User: How does this nanobody sit on glutaminase (glsA) from Synechocystis sp.?

Target: MGIGVNSDPKVVHHQSIPKPNAMAIANYRAITTKQWQTWVEAARLQALNGKLPQYIPQLSLVDPGNFALDIGDQNGIIYEAGDTDLTFSLMSVVKPFLWLYILHHRGWQWAEQKVGDRPSHLPFNSVEQLEQDGGYPRNTMVNSGAICLAGHIPGATIEQRCENFLTWLNHTAQCQLWLDQELLASVHSLPNPRNLAIAHLLAAKGYVEDATLALETYNQLCCLSGCLKDLFKLGLMLQCPQPPLQPDTTARVKATMAKAGLYEMSEAFFRRTGFICKSGVSGLILACLPAPSPTIFACYSPPLNEEGNPVAPLALLEFLAEFTSRN

Starting design: EVQLVESGGGLVQPGGSLRLSCAASGFTFSSYGMAWYRQAPGKGRELVAGIYSGGSTSYADSVKGRFTISRDNAKNTLYLQMNSLRPEDTAVYYCATSQWLEYGHKTLYWGQGTLVTVSS

A model of the two together, with the target as the first chain:
């Protein structure tokens, strides 16, 4: 994996080894409507080879043809396609914003004692990776890191903890997210022995005080739901932080996303494209694109590849990367 | 070489039915999702129905309840059963697929199309 200067989390936007094509450019407003339509058609055809997740019944029942795309910046939408009124759960896309919450309220010095900033060598839900690391989670984009941080949201009850986070996120990003109670019930209806084992190991090693509280808070955060407009605004918050959010705080979150936001492909994809992404199993990719004007890509398409990344959003990002490398 | 050949189009009265077929060759048919698209004169191409890896299906709102996508993996054939046809269903119908390769390396395949005309 990356060694030396590129492993420093604060280097993501000041990286000493920029990708030549990704860092030089892009004028996404120069892409024609016809070109966008062609790319969307191709991406949705590729999604035919994806699959819905089976381990969360509510997600296995969605229409696999659902699709929504926004790309834009502070000045507005550059291109929009699909049904932007569709709603979806954030699932793992919540993890960058949980990291942002903890960094904003507790600071880096406290946070680094609880979670690392290194890629995982094993799957995102691995108990084995956590055991090998003595209970210290590799990063906040894997389940062990996110469960650990969820255990540190203040509140007397699980519901207060979730509400504190939700209220802060909605206010700070100007979103209208909500806790999807039906999805939460679906999550509760299934055993998740890996996450349970993770929560107990974190508690046994002193990284959270209460395993049950940490795990259930995490489960509720993953069931926060919204529409494409909310996802886009979450991206704007990362790319264009406003006081009291500090630019260093969002830069740290983006550094972790570059290392770990797309599972196994994260570092290679970032090195090749400069795109900073987080995927979620409901079918989401949120990406920060390099450009003179900070640009956000927000896309929903339920079918996933074998790694768990959504097929059509990833295909669209590949088309964008090819376009920018040619210019 | 991947080939997709549509058939079954024709002239039909409103309220009638047609069954389109797409004969596929040159790839492991059962491993890939398939779709029907259509293009009316002067309009862009639109997705009509898809059958995904794993067996899930999806339909455009304009055809839900009237059209059914299905496949026969033993015959390497994709079908579209179209019932309760309307004049606005008039279009050239294409079957399509994509071979899933590593990112950046996808190949799209389209058939030549079969014309469906719904008219009195």
């Amino acid at each position: 994996m990356g060694i030396g200067v590129n492993s420093d989390p604060k280097v993501v936007h000041h990286q000493s080894i920029p990708k030549p094509n990704a860092m030089a450019i892009a004028n996404y407003r120069a892409i024609t409507t016809k070109q966008w339509q062609t790319w969307v058609e191709a991406a949705r055809l590729q999604a035919l080879n994806g699959k819905l997740p089976q381990y969360i019944p509510q997600l296995s029942l969605v229409d696999p043809g659902n699709f929504a795309l926004d790309i834009g910046d502070q000045n507005g939408i550059i291109y929009e396609a699909g049904d932007t009124d569709l709603t979806f759960s954030l699932m793992s896309v919540v993890k960058p914003f949980l990291w942002l919450y903890i960094l904003h309220h507790r600071g880096w010095q406290w946070a680094e004692q609880k979670v690392g900033d290194r890629p995982s060598h094993l799957p995102f839900n691995s108990v084995e990776q956590l055991e090998q690391d003595g209970g210290y989670p590799r990063n906040t984009m894997v389940n062990s890191g996110a469960i650990c941080l969820a255990g540190h949201i203040p509140g007397a009850t699980i519901e207060q903890r979730c509400e504190n986070f939700l209220t802060w996120l909605n206010h700070t990003a100007q979103c209208q997210l909500w806790l999807d109670q039906e999805l939460l019930a679906s999550v509760h209806s299934l055993p998740n022995p890996r996450n349970l084992a993770i929560a107990h190991l974190l508690a046994a090693k002193g990284y959270v005080e209460d395993a049950t509280l940490a795990l259930e808070t995490y489960n509720q955060l993953c069931c926060l739901s919204g529409c494409l407009k909310d996802l886009f605004k979450l991206g704007l918050m990362l790319q264009c932080p406003q006081p009291p959010l500090q630019p260093d705080t969002t830069a740290r979150v983006k550094a972790t996303m570059a290392k770990a936001g797309l599972y196994e492909m994260s570092e290679a994809f970032f090195r090749r494209t400069g795109f900073i992404c987080k995927s979620g199993v409901s079918g989401l990719i949120l990406a920060c694109l390099p450009a003179p004007s900070p640009t956000i890509f927000a896309c929903y398409s339920p079918p996933l590849n074998e790694e768990g990344n959504p097929v059509a959003p990833l295909a669209l990002l590949e088309f964008l990367a090819e376009f920018t490398s040619r210019n | 070489e991947v080939q997709l050949v549509e058939s079954g189009g024709g002239l039909v009265q409103p309220g009638g039915s047609l069954r389109l077929s797409c004969a596929a060759s040159g790839f492991t048919f059962s491993s890939y999702g398939m779709a029907w698209y259509r293009q009316a004169p002067g309009k862009g191409r639109e997705l009509v129905a898809g059958i995904y890896s794993g067996g899930s299906t999806s339909y455009a709102d304009s055809v839900k309840g009237r059209f059914t996508i299905s496949r026969d993996n033993a015959k390497n054939t994709l079908y579209l059963q179209m019932n309760s046809l309307r004049p606005e269903d008039t279009a050239v119908y294409y079957c399509a697929t994509s071979q899933w390769l590593e990112y950046g390396h996808k190949t799209l395949y389209w058939g030549q199309g079969t014309l469906v005309t719904v008219s009195s």

Advisor: Every complex described here is a computed model, and every outcome a prediction rather than a measurement. Numbering is sequential along each chain, not by an antibody scheme.

The binder lies against a target helix, with its Tyr37, Ala96, Ser98, Leu108 and Trp110 gathered around target Leu45. Binder Tyr52 spans from that helix to the target's loop residues Pro64 and Pro303. Binder Arg45 and Lys64 form salt bridges with target Glu41 and Asp63, respectively.

User: What if the binder has glutamate in place of Ser58, tyrosine in place of Thr107 and aspartate in place of Leu108?

Advisor: In CDR2, Ser58 hydrogen-bonds to target Asp63 and Gly65 and rests against Pro64. In CDR3, Thr107 has no stable contact, while Leu108 touches target Ala42 and Leu45. The design is predicted to weaken binding greatly. No reliable pose emerges, though repulsion between glutamate and target Asp63 is a plausible cause.

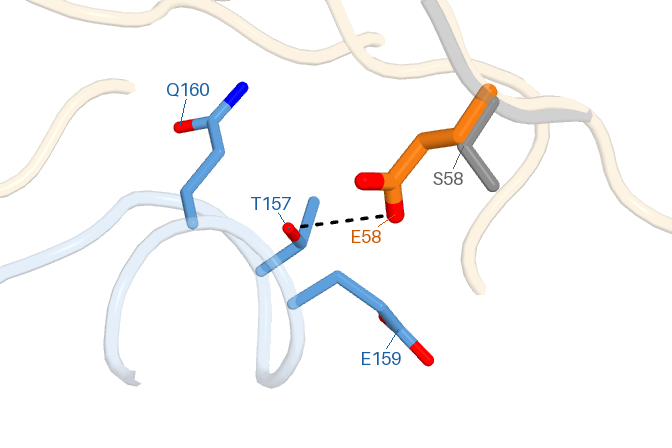
Glutamate (orange) in place of Ser58 (gray), with the old binder overlaid on the new pose and target Thr157, Glu159 and Gln160 in blue. The close-ups each come from a single predicted structure, whose polar contacts are dashed; the text follows the consensus of the predictions, so the two can differ.

User: And aspartate in place of Leu108 alone?

Advisor: Replacing this contact with target Ala42 and Leu45 is predicted to be tolerated, with about no change, so the start remains the running best. Aspartate still meets Leu45, suggesting that leucine is dispensable here.

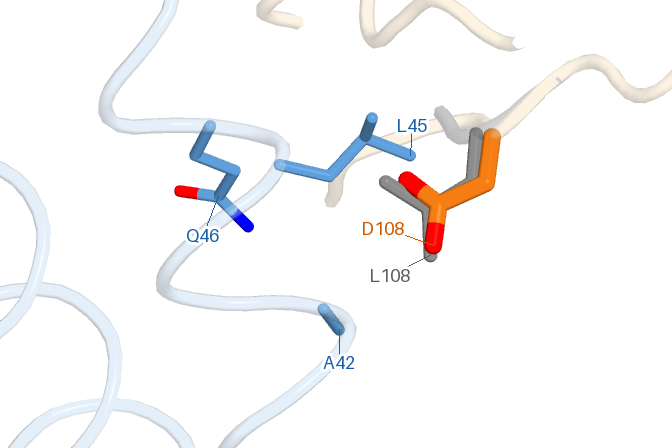
Aspartate in place of Leu108, with target Ala42, Leu45 and Gln46.

User: What about glutamine in place of Tyr32, phenylalanine in place of Ser56 and tyrosine in place of Ala96?

Advisor: CDR1's Tyr32 grazes target Asn49, CDR2's Ser56 grazes target Leu52 and Pro64, and CDR3's Ala96 sits against target Leu45. The design scores far below the start. Its pose is uncertain; tyrosine may crowd Leu45, but no swap is isolated.

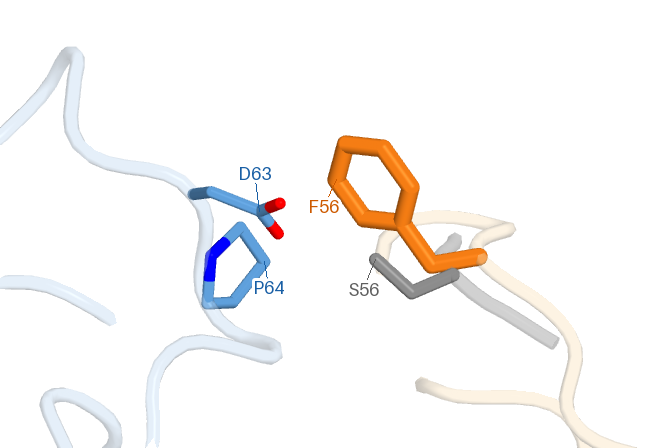
Phenylalanine in place of Ser56, old binder overlaid, with target Asp63 and Pro64.

User: How about serine in place of Gly50, tyrosine in place of Thr107 and aspartate in place of Leu108?

Advisor: CDR2's Gly50 brushes target Leu48, Thr107 has no regular partner, and Leu108 meets target Ala42 and Leu45. The combination is predicted to improve binding and becomes the running best. The new residues keep those patterns, but the pose shifts: binder Tyr52 gains a hydrogen bond to target Gly65's backbone, while binder Ala35 leaves target Leu48. That repositioning may explain the gain.

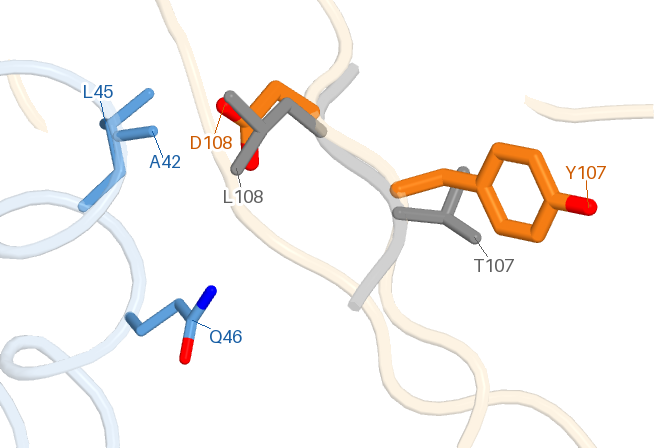
Aspartate in place of Leu108 and tyrosine in place of Thr107, with target Ala42, Leu45 and Gln46.

User: What about threonine in place of Gln99 and serine in place of Tyr103?

Advisor: Neither CDR3 residue touches the target consistently. The predicted effect is negative, so both swaps are dropped. The replacements also lack stable contacts. Despite some gains elsewhere, binder Tyr52 and Lys106 lose hydrogen bonds to target Gly65 and Gln46, perhaps through a change in loop shape.

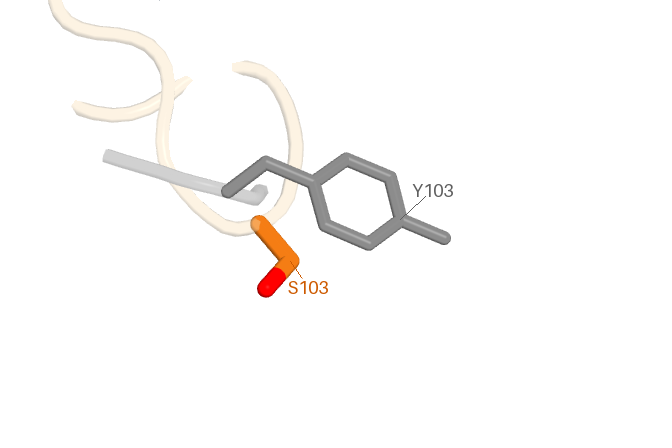
Serine in place of Tyr103, old binder overlaid, with no target residue near enough to draw.

User: And tryptophan in place of Lys106?

Advisor: This CDR3 lysine lies against target Gln46 and hydrogen-bonds to it. The swap is predicted to strengthen binding and joins the running best. Tryptophan keeps both interactions, and binder Ala35 returns to target Leu48. The ring probably offers a broader, more rigid surface while still donating a hydrogen bond.

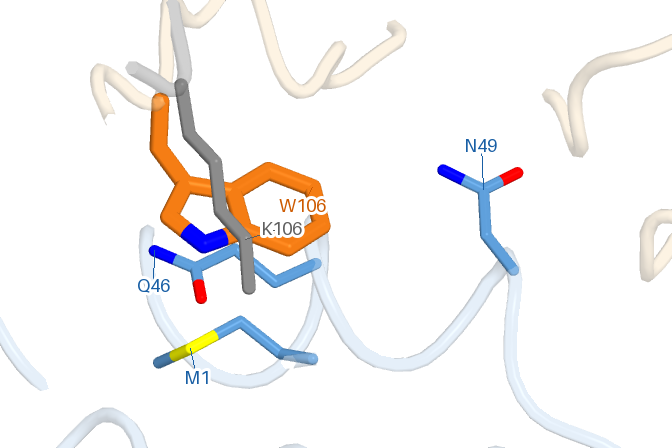
Tryptophan in place of Lys106, with target Met1, Gln46 and Asn49.

User: What about glycine in place of Ser50, tyrosine in place of Ser58 and lysine in place of Trp106?

Advisor: Ser50 skims target Leu48, Ser58 engages target Asp63 through Gly65, and Trp106 holds target Gln46. The design is predicted to be very damaging and is discarded. It has no dependable pose. Tyrosine may be too bulky for that loop, though the two reversions could share the blame.

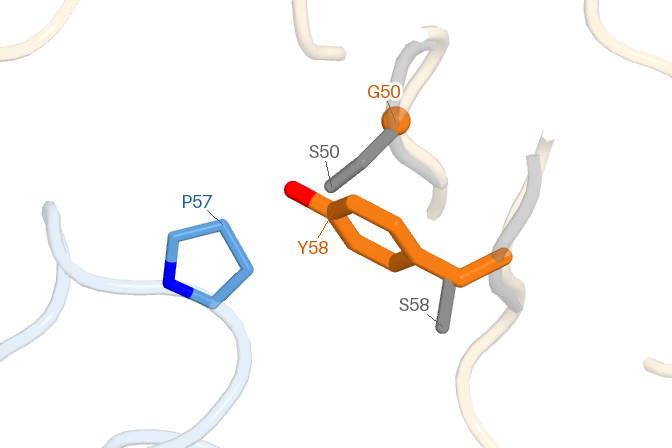
Tyrosine in place of Ser58 and glycine in place of Ser50, old binder overlaid, with target Pro57.

User: And those reversions at 50 and 106 with tryptophan in place of Tyr52?

Advisor: CDR2's Tyr52 contacts target Ala47, Leu48, Pro64 and Pro303 and hydrogen-bonds to the Pro64 and Gly65 backbone. This design scores far below the running best. Tryptophan bonds instead to the backbone of target Ala47 and Leu48, the pose shifts, and binder Arg45 loses its salt bridge. The larger ring may displace the binder, but its effect is mixed with the reversions.

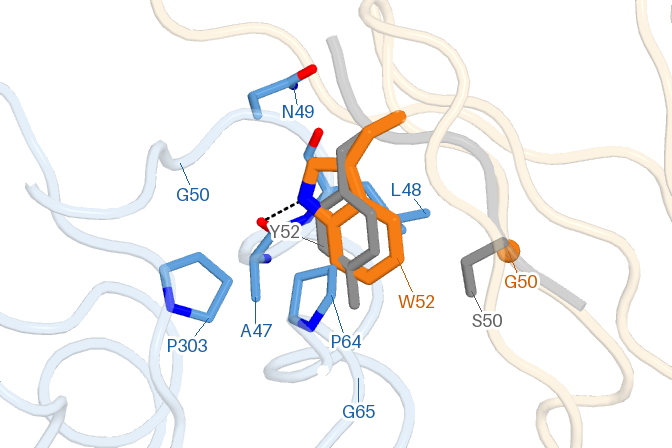
Tryptophan in place of Tyr52 and glycine in place of Ser50, with target Ala47, Leu48, Pro64, Gly65 and Pro303.

User: What about the same reversions with serine in place of Leu101?

Advisor: Leu101, in CDR3, has no lasting target contact. The predicted effect is strongly negative, and the running best stands. Serine finds no partner either, while binder Ser58 loses its hydrogen bonds to target Asp63 and Gly65, which may contribute.

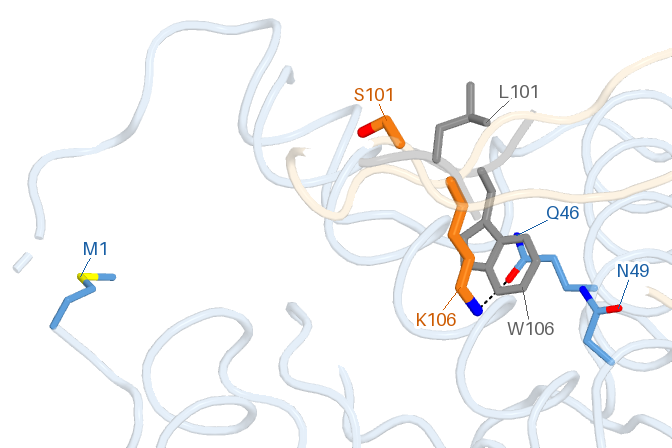
Lysine in place of Trp106 and serine in place of Leu101, with target Met1, Gln46 and Asn49.

User: And the same reversions with glutamate in place of Gly54?

Advisor: CDR2's Gly54 makes no consistent contact. The design is predicted to impair binding severely and is set aside. Glutamate only grazes target Lys51, the pose moves, and binder Ser58 again loses both hydrogen bonds. A nearby opposite charge apparently cannot compensate.

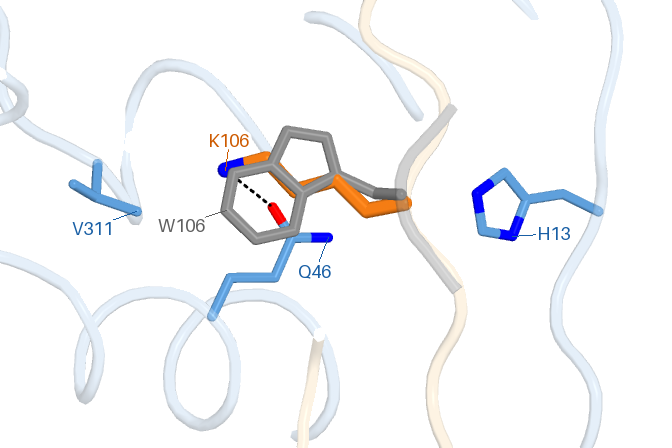
Lysine in place of Trp106, old binder overlaid, with target His13, Gln46 and Val311.

User: How about the same reversions with isoleucine in place of Ser56?

Advisor: Ser56 lightly touches target Pro64. The design scores below the running best. Isoleucine packs more fully against Pro64, but binder Asp61 approaches target Asp83. That repulsion and the reversions may outweigh the added packing.

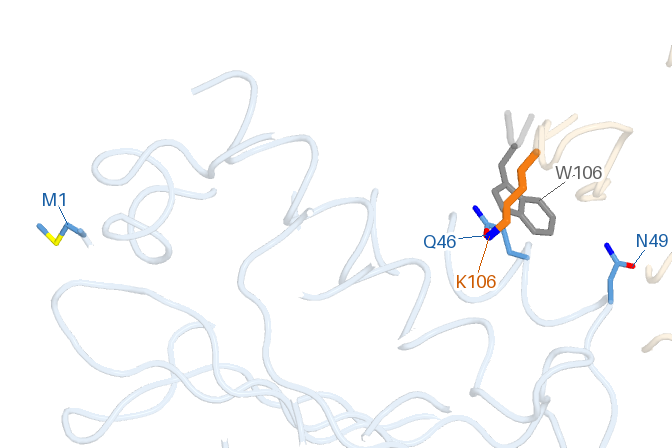
Lysine in place of Trp106, with target Met1, Gln46 and Asn49.

User: What about arginine in place of Trp100 and glutamine in place of Asp108?

Advisor: In the running best, which retains Ser50 and Trp106, CDR3's Trp100 has no stable partner and Asp108 touches target Leu45. The pair is predicted to be slightly advantageous and is carried forward. The pose shifts, but glutamine still meets Leu45 and arginine gains no steady contact, so the contacts leave the gain unexplained.

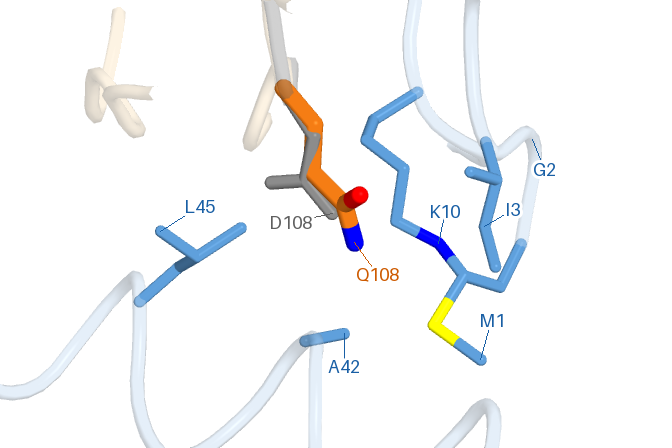
Glutamine in place of Asp108, old binder overlaid, with target residues including Lys10, Ala42 and Leu45.

User: And asparagine in place of Trp106 with leucine in place of Tyr109?

Advisor: Trp106 rests on and hydrogen-bonds to target Gln46; CDR3's Tyr109 has no persistent contact. The swaps are predicted to weaken binding and are dropped. In a shifted pose, leucine finds no partner, and asparagine touches Gln46 without the hydrogen bond, possibly because it is too short.

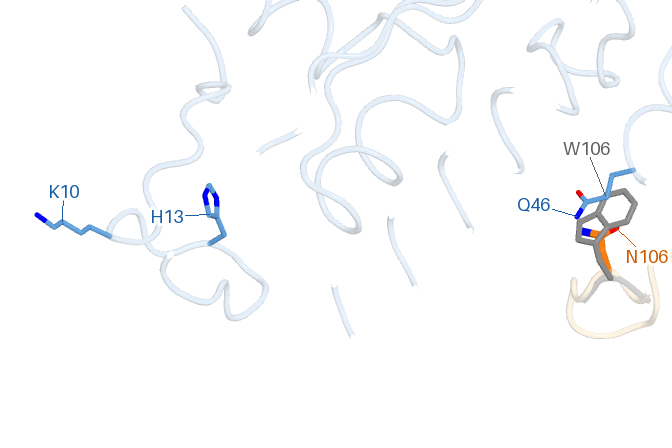
Asparagine in place of Trp106, with target Lys10, His13 and Gln46.

User: What about tyrosine in place of Met34?

Advisor: CDR1's Met34 just reaches target Leu48. The predicted effect is about neutral, so methionine stays. Tyrosine makes the same marginal contact. As the pose shifts, new CDR3 contacts with the target's N-terminus may offset binder Tyr52's lost bond to target Gly65.

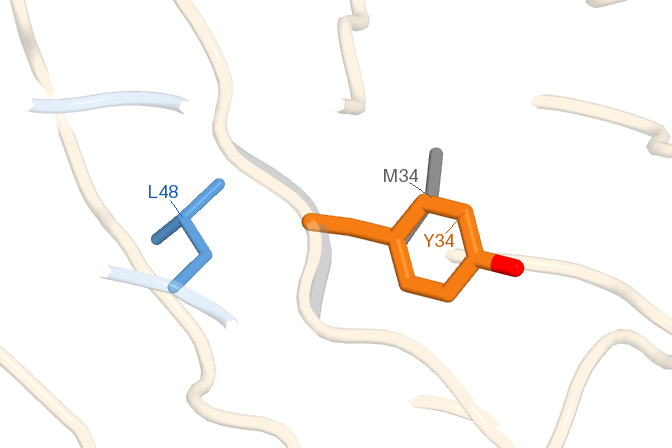
Tyrosine in place of Met34, with target Leu48.

User: Which design is best overall?

Advisor: The one carrying Ser50, Arg100, Trp106, Tyr107 and Gln108. It is predicted to bind far better than the start, with a confidently modelled interface.

Final design: EVQLVESGGGLVQPGGSLRLSCAASGFTFSSYGMAWYRQAPGKGRELVASIYSGGSTSYADSVKGRFTISRDNAKNTLYLQMNSLRPEDTAVYYCATSQRLEYGHWYQYWGQGTLVTVSS

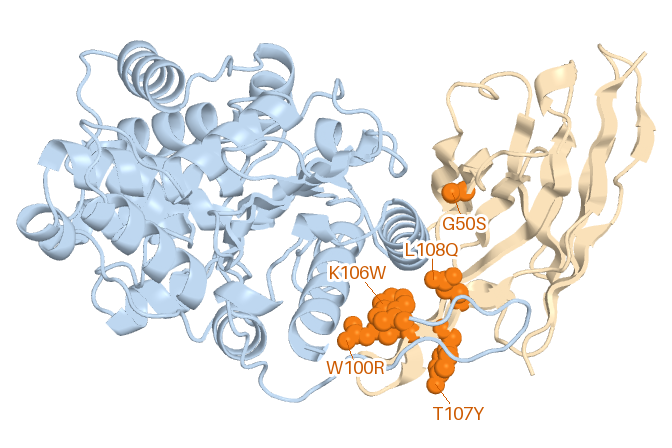
The final complex, with the target pale blue, the binder pale orange and side chains that differ from the start as orange spheres.

User: What does this target want from a binder?

Advisor: The predictions favor surrounding target Leu45 with aromatic binder Tyr37 and Trp110 and small Ala96 and Ser98, while positively charged Arg45 and Lys64 pair with target Glu41 and Asp63. At binder position 106 they favor tryptophan, a broad hydrogen-bond donor against target Gln46 and the only gain traced to a single swap. Position 108 accepts polar side chains.

In CDR2, they favor Tyr52 and a small Ser58, both hydrogen-bonding to the target's Asp63 to Gly65 loop, along with Ser50. They argue against acidic or bulky residues at 58, tryptophan at 52, tyrosine at 96 and asparagine at 106, although each warning rests on combined swaps. Extra contacts alone do not ensure a predicted gain, especially when existing hydrogen bonds are lost.